Minibinder variants against UPF0270 protein PA3463

The site on UPF0270 protein PA3463 posed a mixed chemical problem: methionine, leucine, isoleucine and phenylalanine side chains lay alongside acidic helix residues and the polar groups of a strand. A binder had to cover the nonpolar surface while accommodating the charges and hydrogen-bonding groups around it.

Target sequence: MLIPHDLLEADTLNNLLEDFVTREGTDNGDETPLDVRVERARHALRRGEAVILFDPESQQCQLMLRSEVPAELLRD

Starting minibinder, 79 residues: SKPKEAIRLATLLGQLIRAFKVNQRAAKRLKKQLKANAGSSKKLVKRLRREHKRANLQVDLTTTLQGEVIKAMIANRMQ

All structures were predicted, and every outcome was computed from their interfaces rather than measured.

At the start, the binder's first helix lay against target Met1, Phe54, Pro56, Gln59 and Gln60. Its second helix ran along the target's N-terminal region, from Ile3 to Asp19, and also reached the strand at Cys61. Each mutant was made from, and compared with, the parent sequence, meaning the best design up to that point.

1. Arg54Glu/Leu65Tyr scored below the parent sequence. On the binder's second helix, Arg54 had formed a salt bridge with target Asp19; glutamate put a like charge beside that aspartate, although it paired with target Arg23. Binder Tyr65 made wider contacts than leucine, including a hydrogen bond to the target Pro4 backbone. Charge repulsion was a plausible cost, but the tyrosine's bulk could also have contributed.

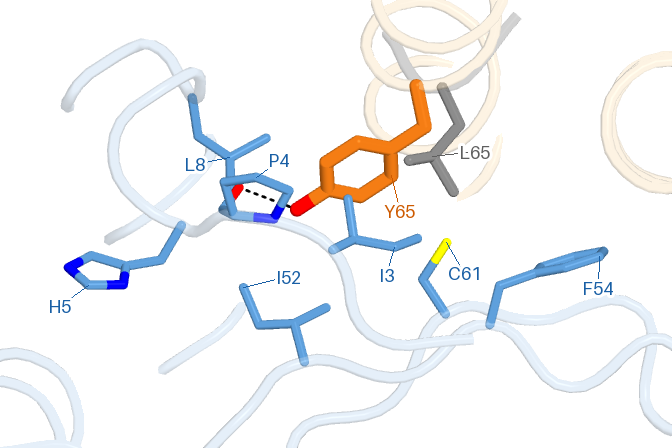
Leu65Tyr, with the old side chain in gray, the new one in orange and target residues, including Ile3, Pro4, Leu8 and Phe54, in blue. Only one of the repeated predictions is pictured each time, with dashes for its possible hydrogen bonds; only those that persist from model to model count as bonds in the text.

2. Asn23Thr came out behind in the prediction. From the binder's first helix, asparagine had hydrogen-bonded to target Gln60 and the backbone of Gln59. Threonine made no lasting contact, and binder Val22 also lost touch with target Gln59. The shorter, branched side chain probably could not reach the strand.

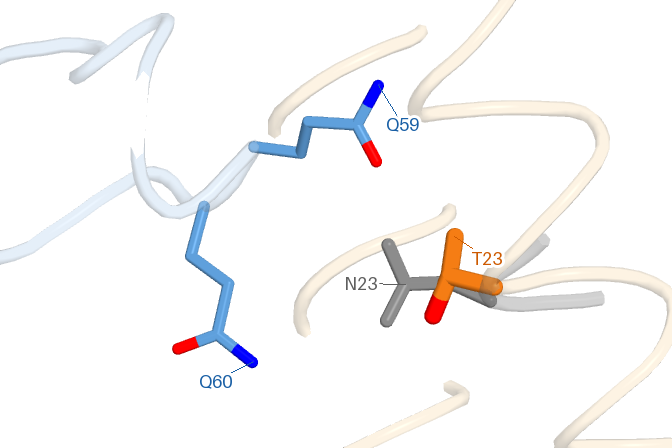
Asn23Thr beside target Gln59 and Gln60.

3. Arg54Ala/Leu57Phe scored far below the parent sequence. Alanine gave up the salt bridge to target Asp19, while phenylalanine lay against target Asp19, Phe20 and Arg23, leaving the leucine's partners Asn15 and Leu16. The binder shifted, and its first helix lost contacts with target Phe54 and Pro56. Either the missing charge or the larger ring could have driven that movement.

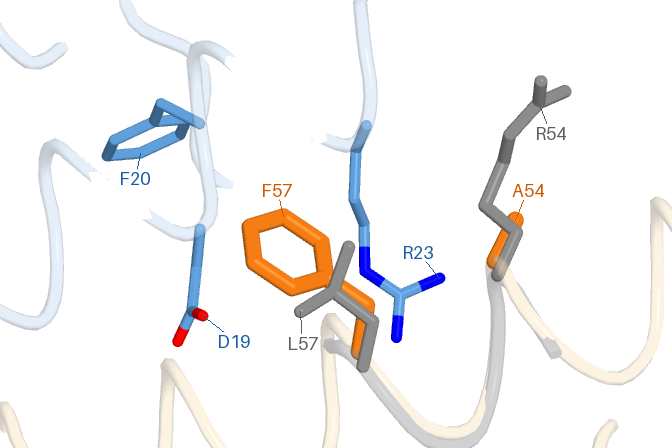
Arg54Ala/Leu57Phe near target Asp19, Phe20 and Arg23, with the old binder superimposed on the new pose.

4. Glu68Gln scored about level with the parent sequence. Acid and amide alike rested against target Leu7 from the second helix, suggesting that the negative charge mattered little beside this nonpolar residue.

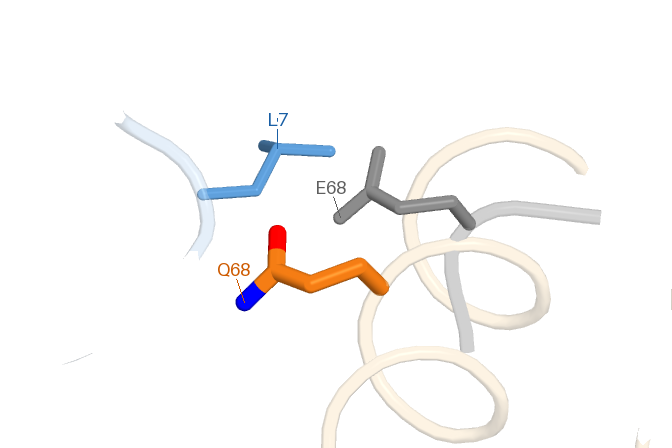
Glu68Gln next to target Leu7.

5. Arg50Pro was expected to hurt binding. The arginine had only grazed target Thr22, and proline made no persistent contact, so the interface explained little. Proline lacks the backbone amide hydrogen that a helix uses, and it may have disturbed the second helix just ahead of binder Lys53 and Arg54.

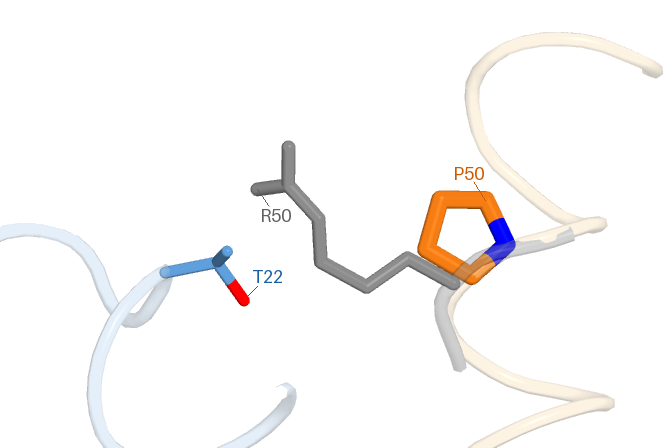
Arg50Pro with target Thr22.

6. Leu12Asn/Leu61Val left the prediction essentially unchanged. On the first helix, binder Asn12 kept the contact with target Met1 but lost Phe54. On the second, binder Val61 still touched target Cys61 but no longer reached Leu8 or Thr12. New contacts may have compensated: binder Leu16 met target Met1, and a backbone hydrogen bond joined binder Ala19 to target Gln59.

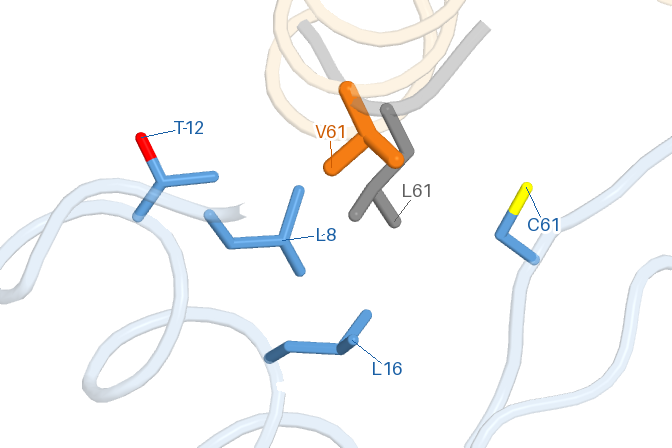
Leu61Val among target Leu8, Thr12, Leu16 and Cys61.

7. Arg54Asn/Thr62Tyr came out far behind in the prediction. In the parent sequence, Arg54 had paired with target Asp19, and Thr62 had lightly brushed target Phe54 and Cys61. The mutant could not be placed reliably on the target, so its contacts were unknown. Loss of the charge and crowding by tyrosine were both possible causes.

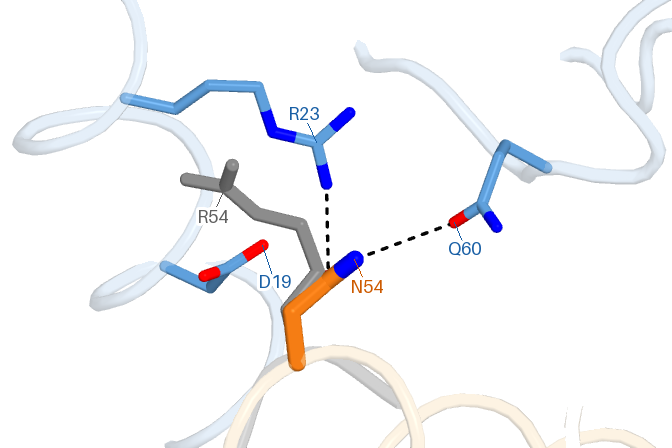
Arg54Asn with target Asp19, Arg23 and Gln60.

8. Leu65Ala scored above the parent sequence and was carried forward. Leucine had touched target Ile3 and Phe54, whereas alanine sat against Met1 and Ile3. Along the same helix, binder Lys53 gained contact with target Asn15, and binder Asp60 hydrogen-bonded to target Thr12. The smaller side chain may have let this helix settle more comfortably, even though binder Val22 and Asn23 lost their contacts with the target strand.

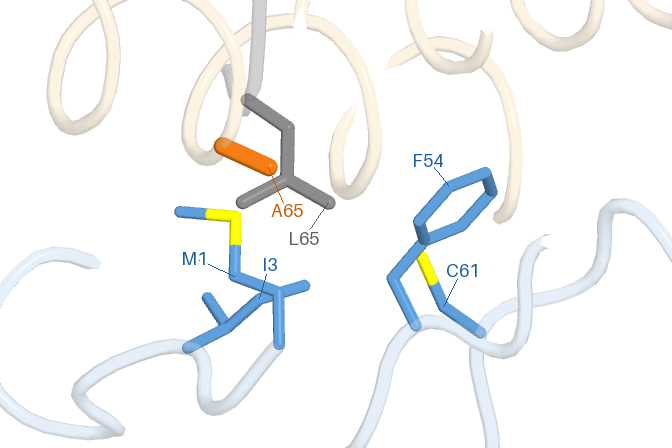
Leu65Ala among target Met1, Ile3, Phe54 and Cys61.

9. Arg8Lys made no appreciable difference to the prediction. This first-helix arginine had scarcely reached target Asp76, and lysine found no regular partner. Elsewhere, the hydrogen bonds of binder Asn23 returned and that of binder Asp60 disappeared, suggesting that these polar contacts were easily exchanged.

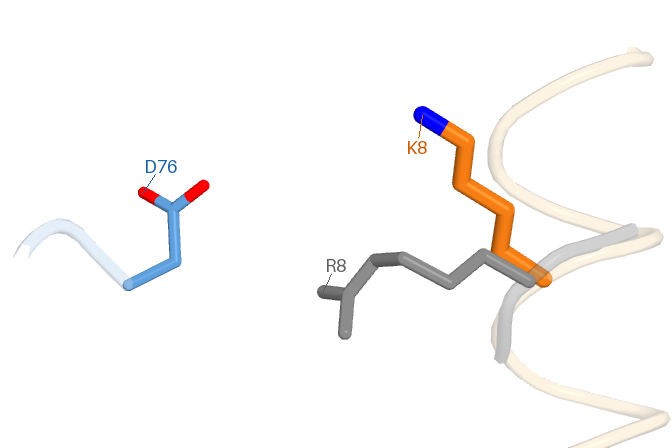
Arg8Lys with target Asp76.

10. Leu16Val came out roughly even with the parent sequence. Valine preserved the first helix's contact with target Phe54, so a smaller aliphatic group apparently sufficed against the ring. Nearby, target Met1 traded binder Ala65 for binder Glu68 as a partner.

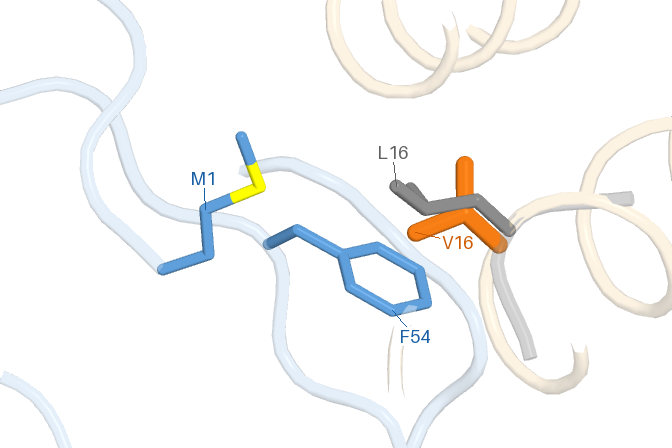
Leu16Val beside target Met1 and Phe54.

11. Arg49Lys was expected neither to help nor to hurt. Neither side chain engaged the target consistently from this second-helix position, and the mutation preserved the positive charge.

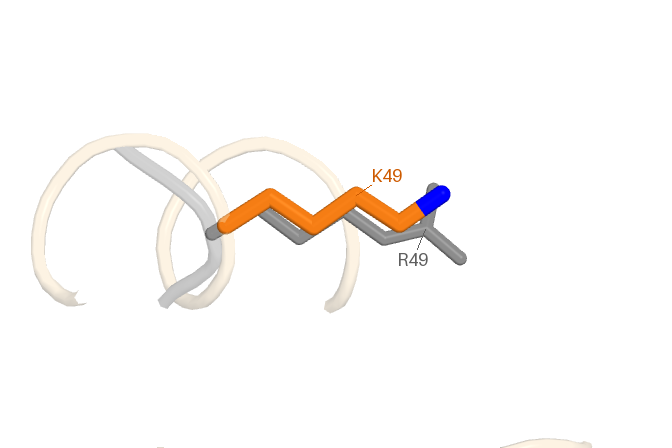
Arg49Lys, with no target residue near enough to be drawn.

12. Glu68Ile came out ahead in the prediction and joined Leu65Ala in the parent sequence. Glutamate had touched target Leu7, while isoleucine covered Met1 as well. Binder Val22 and Asn23 also regained the target strand, as binder Arg18 and Asp60 lost their contacts. Since glutamine had changed little here in the starting design, the benefit probably came from added nonpolar packing more than from removal of the charge.

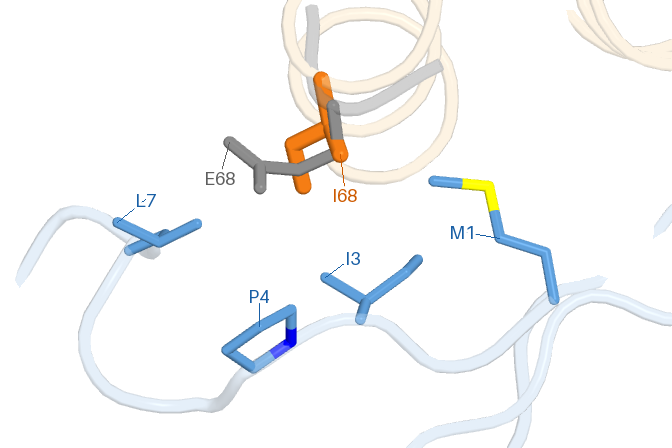
Glu68Ile with target Met1, Ile3, Pro4 and Leu7.

13. Asn23His/Thr64Gln was expected to help binding, and both mutations were kept. On the second helix, threonine had touched only target Leu8. Glutamine extended to target Glu9 and Thr12, hydrogen-bonding to their side chains and to the Glu9 backbone. Binder His23 retained the bond to the target Gln59 backbone but not the one to Gln60. The new polar network offered a reasonable explanation, although neither mutation was tested alone.

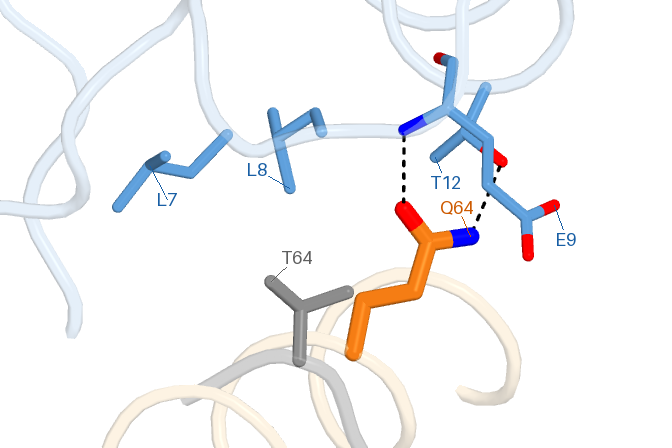
Thr64Gln alongside target Leu7, Leu8, Glu9 and Thr12.

14. Arg54Lys/Gln58Phe scored far below the parent sequence. Despite its positive charge, lysine only skimmed target Asp19, and the salt bridge was lost. Binder Gln58 had hydrogen-bonded to the target Cys61 backbone; phenylalanine lay against target Phe54, Gln60 and Cys61 but had no side-chain group able to make that bond. Binder Gln15 also left target Pro56. The lost polar interactions probably mattered, but their shares could not be separated.

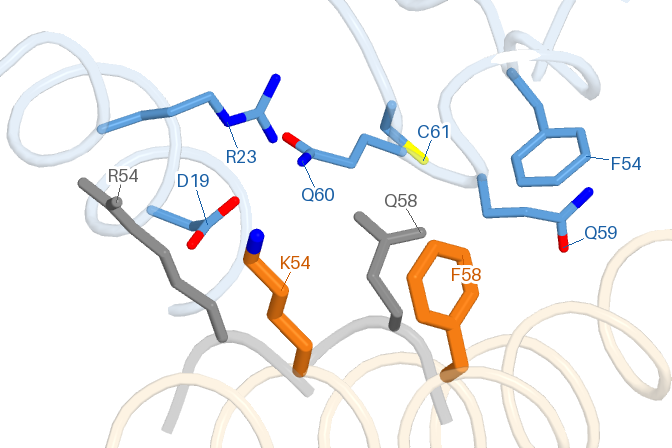
Arg54Lys/Gln58Phe with target Asp19, Arg23, Phe54, Gln60 and Cys61.

15. Asp60Asn scored about the same as the parent sequence. By this stage the binder's aspartate made only glancing contact with target Thr12, as did asparagine, so the charge appeared to have little role at this edge of the interface.

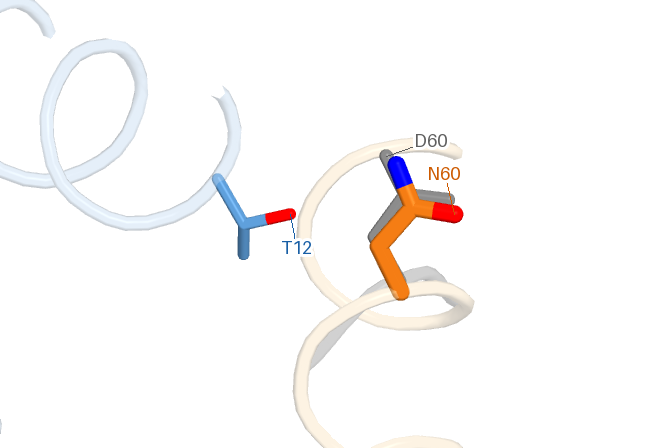
Asp60Asn near target Thr12.

16. Leu57Val came out neither ahead nor behind in the prediction. Valine kept the second helix against target Asn15 and Leu16 but fell short of Asp19. Binder Asp60 gained contact with target Thr12, while binder Arg54 lost its contact with target Arg23. The retained aliphatic packing seemed sufficient.

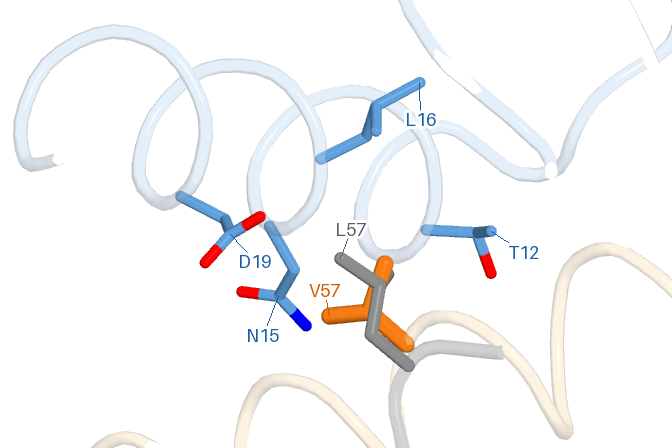
Leu57Val among target Thr12, Asn15, Leu16 and Asp19.

17. Asn56Thr had little predicted effect. Although it sat on the second helix next to binder Leu57, neither asparagine nor threonine held a contact with the target.

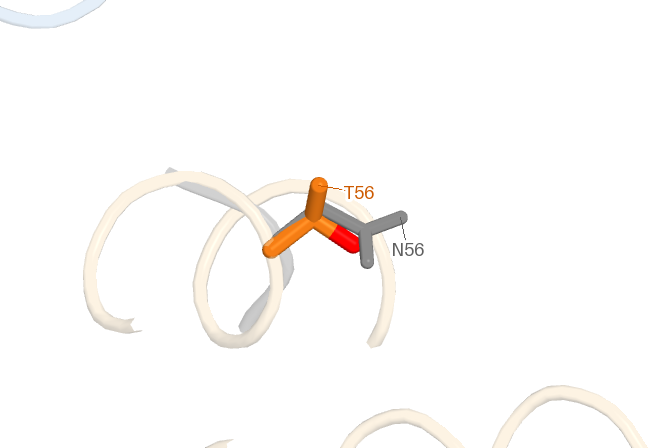
Arrangement of the Asn56Thr side chains, with no target residue close enough to show.

18. Gln64Glu scored on a par with the parent sequence, which kept its glutamine. Glutamate still lay against target Leu8, Glu9 and Thr12 and hydrogen-bonded to Thr12 and the Glu9 backbone. The bond to the target Glu9 side chain disappeared, suggesting that it mattered less than reach and the ability to accept hydrogen bonds.

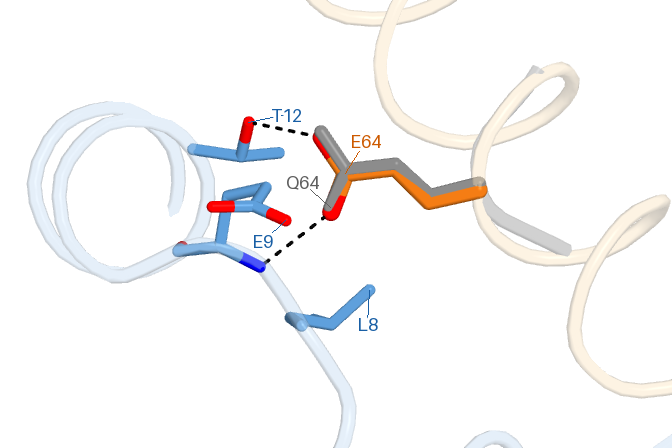
Gln64Glu beside target Leu8, Glu9 and Thr12.

The best design overall was mutant 13, which carried Asn23His/Thr64Gln/Leu65Ala/Glu68Ile. It scored far above the starting design, and its interface was predicted with confidence.

Final sequence: SKPKEAIRLATLLGQLIRAFKVHQRAAKRLKKQLKANAGSSKKLVKRLRREHKRANLQVDLTTQAQGIVIKAMIANRMQ

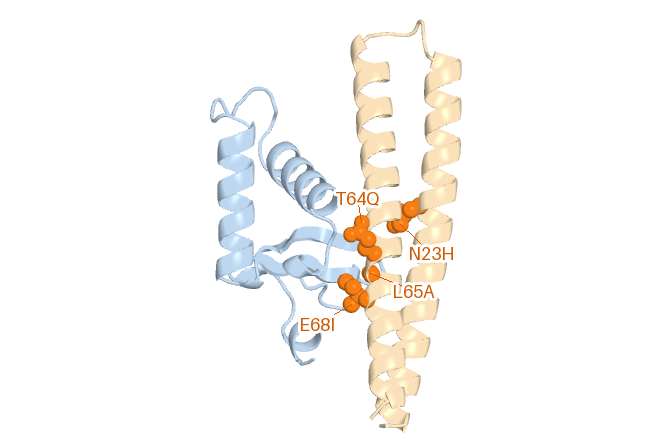
The whole final complex, with the target in pale blue, the binder in pale orange and the side chains that differ from the start as orange spheres.

Taken together, the predictions favored a second helix that combined well-fitted nonpolar side chains with specific polar contacts. Against target Met1, Ile3 and Leu7, they preferred a small alanine at binder position 65 and a hydrophobic isoleucine at 68, each supported by a single mutation. Glutamine or glutamate at binder position 64 reached target Thr12 and the Glu9 backbone, though glutamine's gain came together with binder His23. The predictions also favored keeping binder Arg54 opposite target Asp19 and binder Gln58 at the target Cys61 backbone. Every mutant that replaced either fell behind, but always with a second mutation present.

On the first helix, the favored designs had asparagine or histidine at binder position 23, able to reach the target Gln59 backbone, and an aliphatic residue at 16 against target Phe54. Valine could replace leucine at binder positions 16 and 57, and at 61 when accompanied by Leu12Asn, while mild mutations at 8, 49, 56 and 60 made little difference. The binder changes to avoid, on these predictions, were threonine at 23 and proline within the helix at 50. Aromatic residues at 57, 58, 62 and 65 also warranted caution, although each was seen only alongside the loss of binder Arg54.